Q: The target is the ATP-dependent Clp protease proteolytic subunit from Rhizobiaceae: MATAYIYFGRPINLDTSTSFMKAVHTLMGQNGGKLSNGEPAYLWDTLRVSIASGGGDVVAGFALYNEMTSTDVTFHTHNAAAVDSVALLPFLAGIRRTASRYSGFLLHQMTWTFPFTGQTRTQIADVTGWLGNYDHVMAQVIAERTDISFDDAQLMMRNGANLTPQQALECGVIHAIENPTKPRDAATWQV

The starting binder is a nanobody, numbered sequentially along its chain: QVQLQESGGGLVQAGGSLRLSCAASGTTLRNYRAGWYRQAPGKEREFVATIWSKLLTLYADSVKGRFTISRDNAKNTVYLQMNSLKPEDTAVYYCAVGPRSVKEFEYWGQGTQVTVSS

Here is the predicted structure of the unmutated complex.
């Protein structure tokens, strides 16, 4: 079985999520083809994604999750240092999830940056509703992909839970603590 | 067959403390998460605390800072230390456990009464 390696070490936003999905689609387009010499051009049945990200834009994060879970490709995701907030979304899309010993996970509620200009009561209420909806869906994803219940996910997010790799293993955020060895000649892609 | 027996309930003055114990038999709790719930007369059963590990504990807002959940795997027992008790804490307290891979608690104790007088 062949594995292609992708490194995602950037904030989650429109540009980085688009670049990641372009890398995925490029690798998928190579699958099953042949090189000019007749050798198989691909053999990736698994994409291993190492992630080190503090999060970013919630819409881009959900777009990544939805796209990754809609493909026919198997994703293995790895926490290389930090998988925080919105970055949990592409991480949780992996069916096999791992973390390095010296890494961590941060769960917290979604945030909104207010401008310095005045805000009406209705504008504040709209933001509160928007944040509540995304907090709900994030807790739903956590509950669907891990051993954490929906209610516990909401409480962890409210409390700003920091999970060590051991704690992440205990609640099903990851399946193993390991530092995977990348073969020297392995195909690699950067986002 | 897994059985849970709560103990340590009773009558206590407001501001006092109680320690509830939940002893498990029929399995080892090593691979289980555990929790405490309570039910006051005429009310729905409500969440109090959950323990996933020594350092991964969760509390309801109404008890945070006053209650501490803990466990002793060697004694196969889960504890709830309740400090600064209020009349609002009066309820039957239930211990619950379930495998970490199962989101809902599979096993429940029969409950122990805690009554906080003013």

A: Every structure and outcome here comes from a computed prediction of the interface rather than a measurement.

Q: How do the binder substitutions L56M and Y59R alter recognition of the target?

A: Predicted recognition worsens sharply. In the binder's CDR2 loop, L56 rests against target M156 and Q167, while Y59 grazes target L155. The candidate has no reliable placement, so its contacts cannot explain the loss. The starting design remains the parent sequence, the one the next candidate builds on.

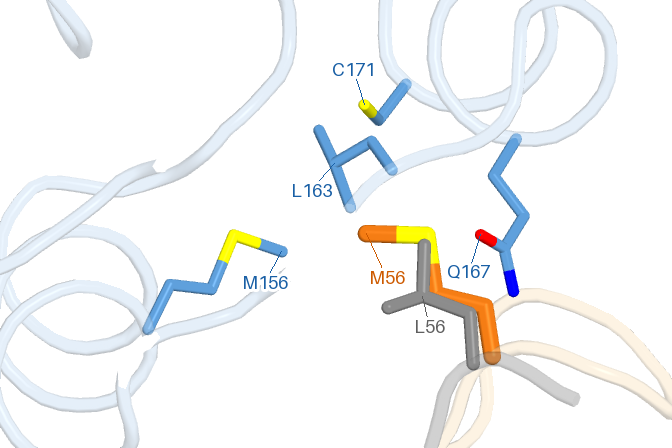
L56M near target M156 and Q167, with the old side chain gray, the new one orange and target residues blue. Throughout, dashed lines are the polar contacts of just the one model drawn; the description keeps to bonds found in a majority of the models.

Q: True or false: L56I with S101D would outperform the parent sequence in binding.

A: False, it is predicted to underperform, and its pose is uncertain. Isoleucine moves the branch point of the side chain facing target M156. Binder S101, in CDR3, brushes target D147, so an aspartate there may be repelled.

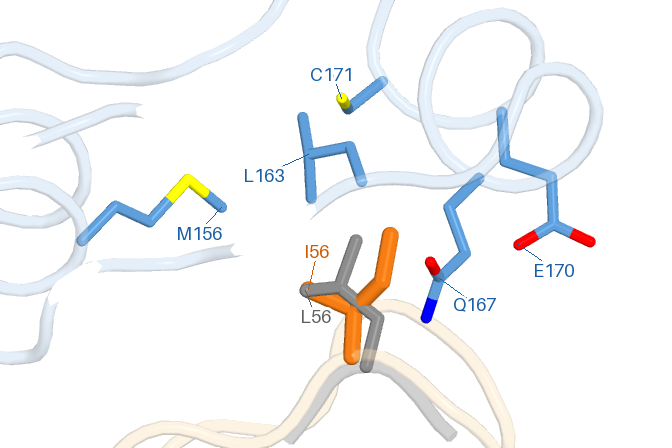
L56I near target M156, Q167 and C171.

Q: Is binding enhanced by L55K with L58S?

A: No, predicted binding is greatly diminished, with no dependable pose. Binder L55 hydrogen-bonds to target Q167 through its backbone, which lysine could also do. Binder L58 lies against target D152 and M156, so shrinking it to a polar serine is the likelier cost.

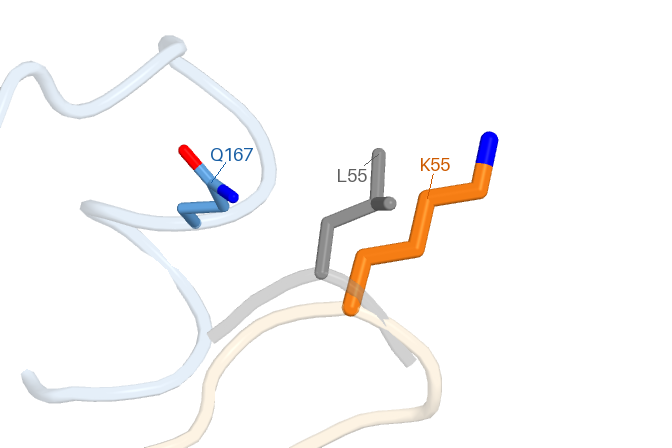
L55K beside target Q167, laid onto the parent sequence's pose.

Q: How do W52Y and K54N alter recognition?

A: Predicted recognition improves greatly, and this becomes the parent sequence. Like the tryptophan, binder Y52 sits against target I148 and C171 and hydrogen-bonds to D152. It gives up packing with target D147 and E170, but adds packing with D152 and a hydrogen bond to the S149 backbone. Binder position 54 has no steady contact before or after.

Elsewhere, binder R100 gains a salt bridge to target D147 and a bond to the L169 backbone, and binder S53 settles against target E170. Binder K64 and K103 let go of target N159 and S149, respectively. The smaller, hydroxyl-bearing ring may fit this partly polar site better, though neither substitution is tested alone.

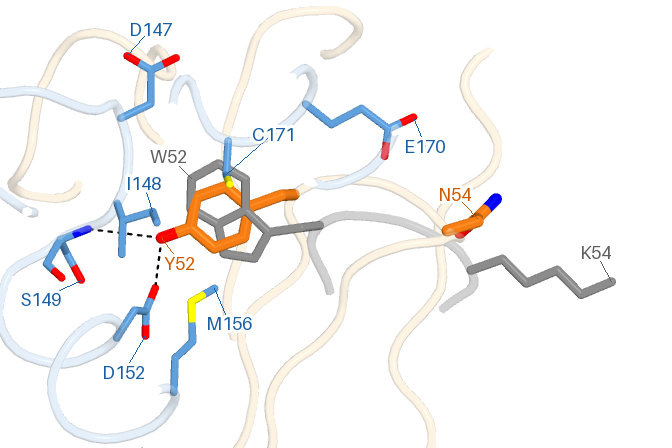
W52Y and K54N with target I148, S149, D152 and C171.

Q: True or false: L55E with Y59D would outperform this parent sequence.

A: False, it is expected to underperform. Binder position 55 keeps its backbone bond to target Q167, and 59 still grazes target L155. The contacts leave the drop unexplained, though adding negative charge near an acidic surface may contribute.

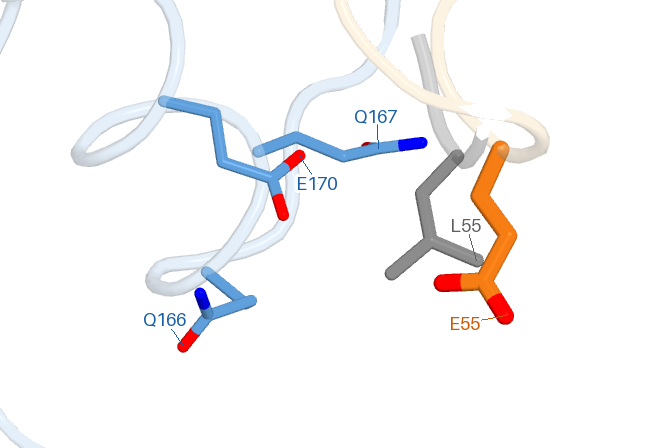
L55E near target Q166, Q167 and E170.

Q: Does L58S with K103L enhance binding?

A: No, modelled binding is much diminished, and the candidate cannot be placed reliably. Binder L58 covers target D152, L155 and M156. Binder K103 lies along target A143, D147 and I148 and hydrogen-bonds to the A143 and T146 backbones. Serine offers less packing surface and leucine's side chain cannot donate hydrogen bonds, so either could hurt.

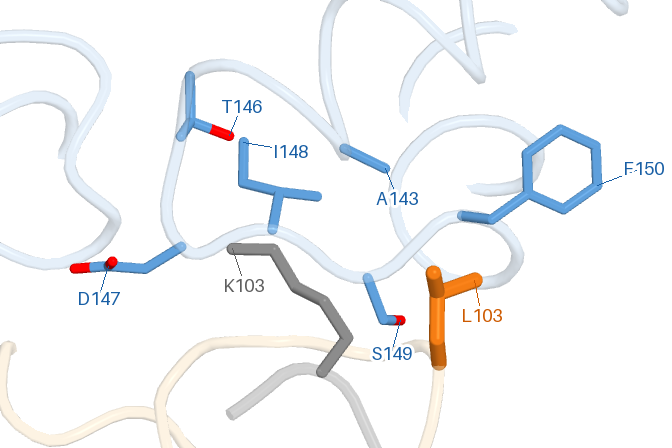
K103L near target A143, T146 and D147, laid onto the parent sequence's pose.

Q: What do T50R and L58V do to recognition?

A: It worsens greatly in the prediction. Binder position 50 trades a hydrogen bond with target D152 for a salt bridge, V58 keeps leucine's partners, and binder K103 regains target S149. These contacts do not explain the loss. Arginine may crowd the site, or the shorter valine may fill its space poorly.

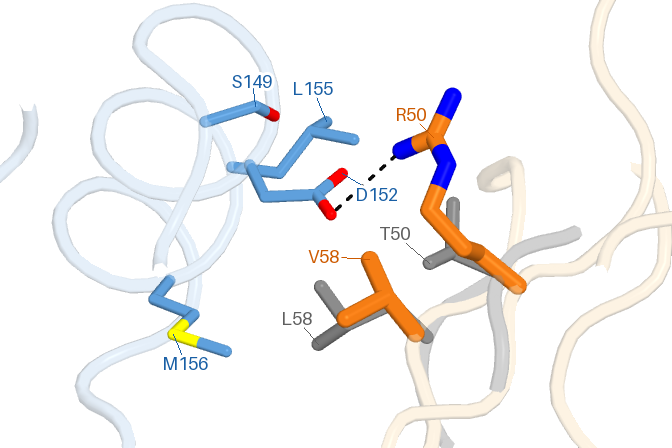
T50R and L58V with target D152, L155 and M156.

Q: True or false: Y52K with S53T would beat the parent sequence.

A: False, it is predicted to fall far short, with no trustworthy pose. Lysine lacks the ring that fits against target I148 and C171. Threonine keeps a hydroxyl but adds bulk where binder S53 hydrogen-bonds to target E170. Either change in shape could be responsible.

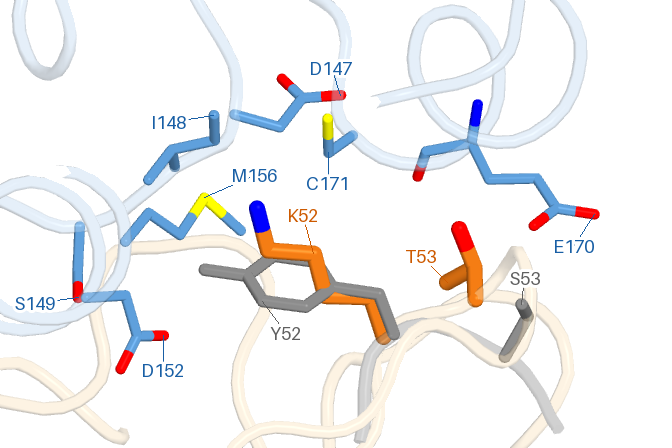
Y52K and S53T near target I148, D152 and E170, laid onto the parent sequence's pose.

Q: Is binding enhanced by R33E with S53N?

A: No, computed binding is greatly diminished, and the pose is unresolved. Binder R33, in CDR1, lightly touches target D147, S149 and D152, so reversing its charge probably brings repulsion. Asparagine may also disturb the bond to target E170.

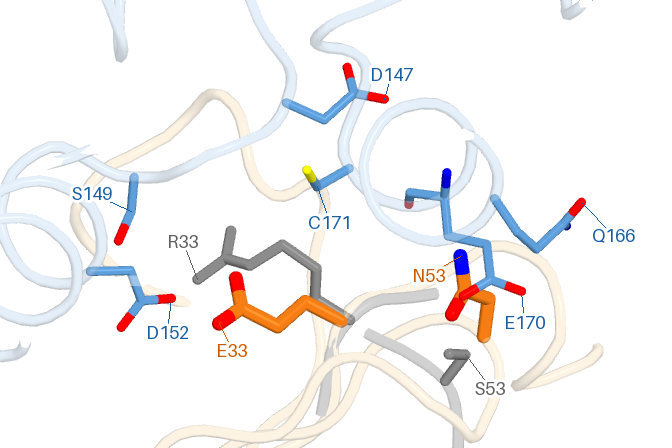
R33E and S53N near target D147, D152 and E170, laid onto the parent sequence's pose.

Q: How do S53V and R100E alter recognition?

A: Predicted recognition worsens sharply, leaving no reliable pose. Binder R100 forms a salt bridge with target D147 and bonds to the L169 and E170 backbones, roles that glutamate is poorly suited to fill. Valine also removes the hydroxyl facing target E170.

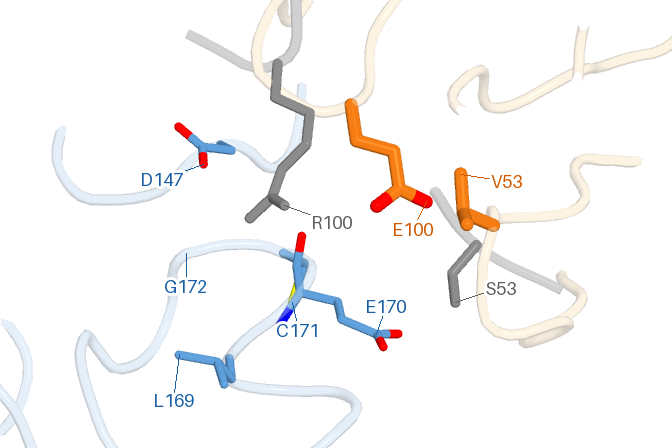
S53V and R100E with target D147, L169 and E170.

Q: True or false: Y52D with S101E would outperform the parent sequence.

A: False, it is expected to do far worse, and its placement is uncertain. The binder loses its ring at 52 and gains acids where it faced target D152 and D147. Lost packing and charge repulsion are both plausible causes.

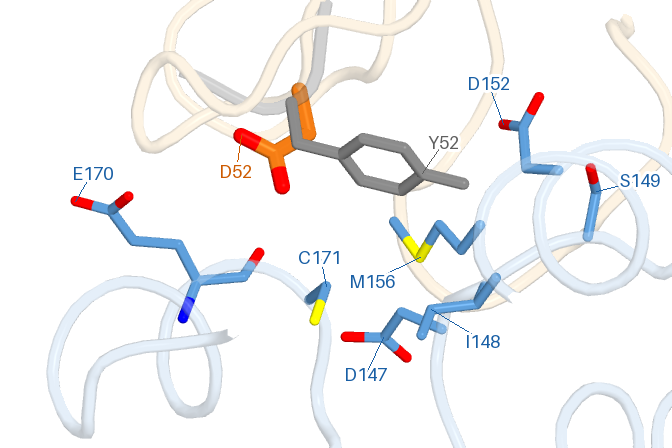
Y52D near target I148, D152 and C171, laid onto the parent sequence's pose.

Q: Does R33P with L58I enhance binding?

A: No, predicted binding is much diminished, without a clear pose. Proline removes a positive charge near target D147 and may distort the binder's backbone. Isoleucine stays hydrophobic, but its branching may fit target L155 and M156 less well.

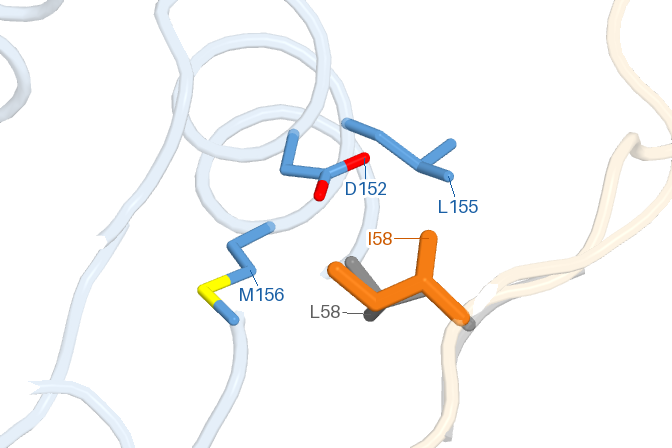
L58I near target D152, L155 and M156, laid onto the parent sequence's pose.

Q: How do G98R and P99D change recognition?

A: Predicted recognition improves, and both substitutions join the parent sequence. Neither original CDR3 residue has a steady target contact. Now binder R98 hydrogen-bonds to the backbone of target D147, while D99 still has no steady partner.

Binder R33 gains a salt bridge with target D147 and a bond to the E170 backbone, as binder R100 releases target L169 and E170. Arginine suits this acidic patch, but replacing glycine and proline may also reshape the loop, so the credit belongs to the pair.

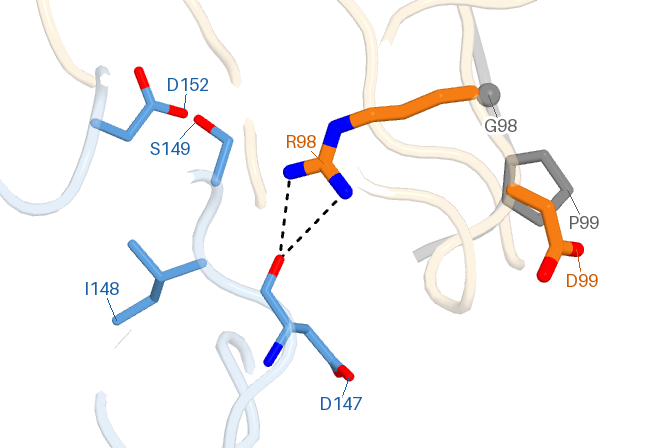
G98R and P99D with target D147, S149 and D152.

Q: True or false: L56V with R100K would outperform this parent sequence.

A: False, the two are predicted to roughly tie, so the parent sequence stays. Binder V56 keeps target Q167 but loses M156 and C171, and K100 only grazes target D147, where arginine packed. New contacts from binder R33 to target D147 and binder K103 to target A143 may compensate.

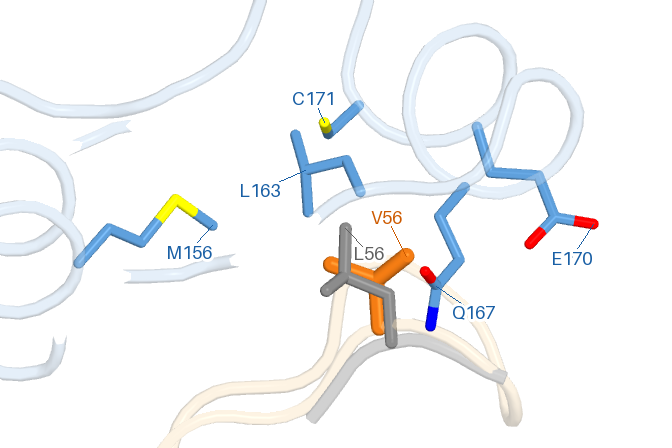
L56V near target M156, Q167 and C171.

Q: Is binding enhanced by R33K with S53I?

A: No, modelled binding is diminished. Binder K33 pairs with target D152 instead of D147 and E170. Binder I53 still lies against target E170, but bonds through its backbone, having no hydroxyl. Binder N54 and L55 gain contacts, while T50 and K103 lose some packing and Y52 loses its bond to target S149. The gains apparently fail to cover the losses.

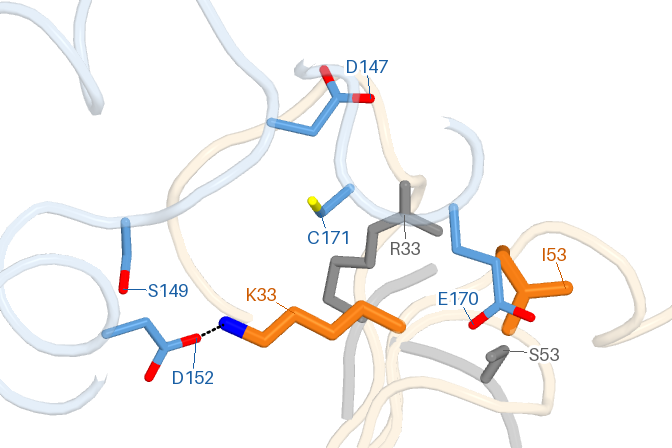
R33K and S53I with target D147, D152 and E170.

Q: How do R98Q and R100Y alter recognition?

A: Predicted recognition worsens greatly. Binder Y100 still rests on target D147, but Q98 loses the bond to that residue's backbone, and binder R33 loses its links to target D147 and E170. Removing two positive charges beside this acidic patch is a likely cause.

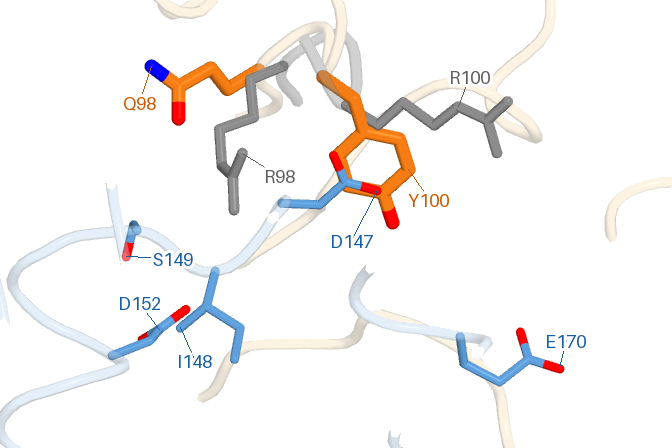
R98Q and R100Y with target D147, D152 and E170.

Q: True or false: L58Y with R98Y would beat the parent sequence.

A: False, it is predicted to underperform badly, with no dependable pose. Tyrosine may be too bulky for leucine's place against target L155 and M156, and at binder position 98 it removes the charge near target D147.

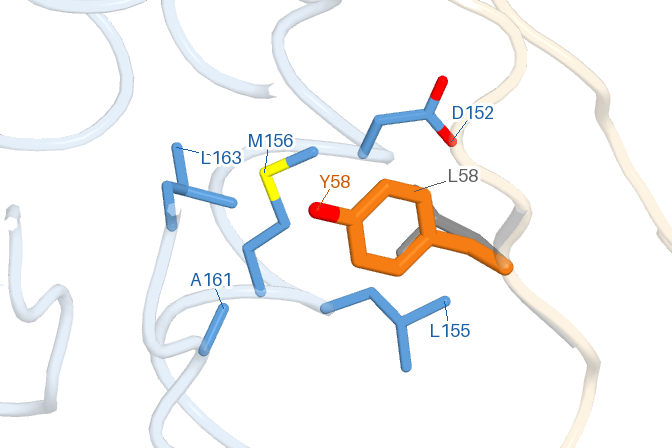
L58Y near target D152, L155 and M156, laid onto the parent sequence's pose.

Q: Does Y59L with K103L enhance binding?

A: No, predicted binding is greatly diminished. Binder position 59 still grazes target L155, but L103 loses lysine's hold on target A143, T146, D147 and I148. Binder R33 also loses its bonds to target D147 and E170. This points toward K103L, although it is never tested alone.

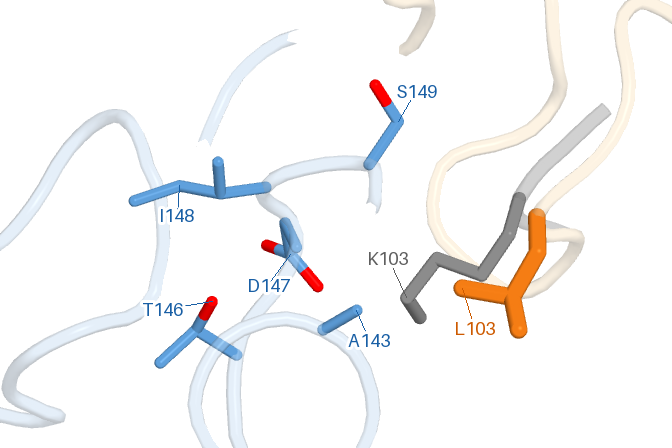
K103L near target A143, T146, D147 and I148.

Q: Which design is best overall?

A: The one carrying W52Y, K54N, G98R and P99D, which has a confidently modelled interface and is predicted to bind far better than the start: QVQLQESGGGLVQAGGSLRLSCAASGTTLRNYRAGWYRQAPGKEREFVATIYSNLLTLYADSVKGRFTISRDNAKNTVYLQMNSLKPEDTAVYYCAVRDRSVKEFEYWGQGTQVTVSS

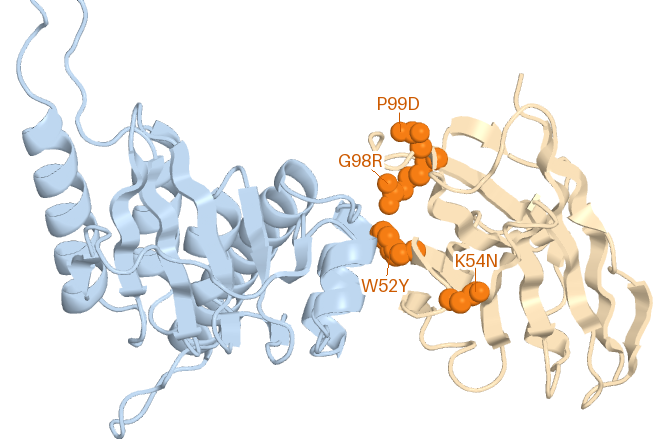
The whole final complex, with the target pale blue, the binder pale orange and side chains that differ from the start as orange spheres.

Q: What does this target want from a binder?

A: The predictions favor positive side chains around target D147: binder R33, R98 and K103, with arginine or apparently lysine at 100. In CDR2 they favor tyrosine at 52 against target I148, D152 and C171, flanked by the small hydroxyl residues T50 and S53, which bond to target D152 and E170. Binder F47, L56 and L58 cover the hydrophobic patch at target L155 and M156, and binder D61 pairs with target R158. Valine appears tolerable at 56, whereas every candidate replacing L58 fares far worse.

Because the substitutions come in pairs, these preferences are inferences. The predictions argue against placing acids directly opposite the target's acids, enlarging binder positions 50 or 53, removing the ring at 52, or trading away the positive charges at 33, 98 and 103.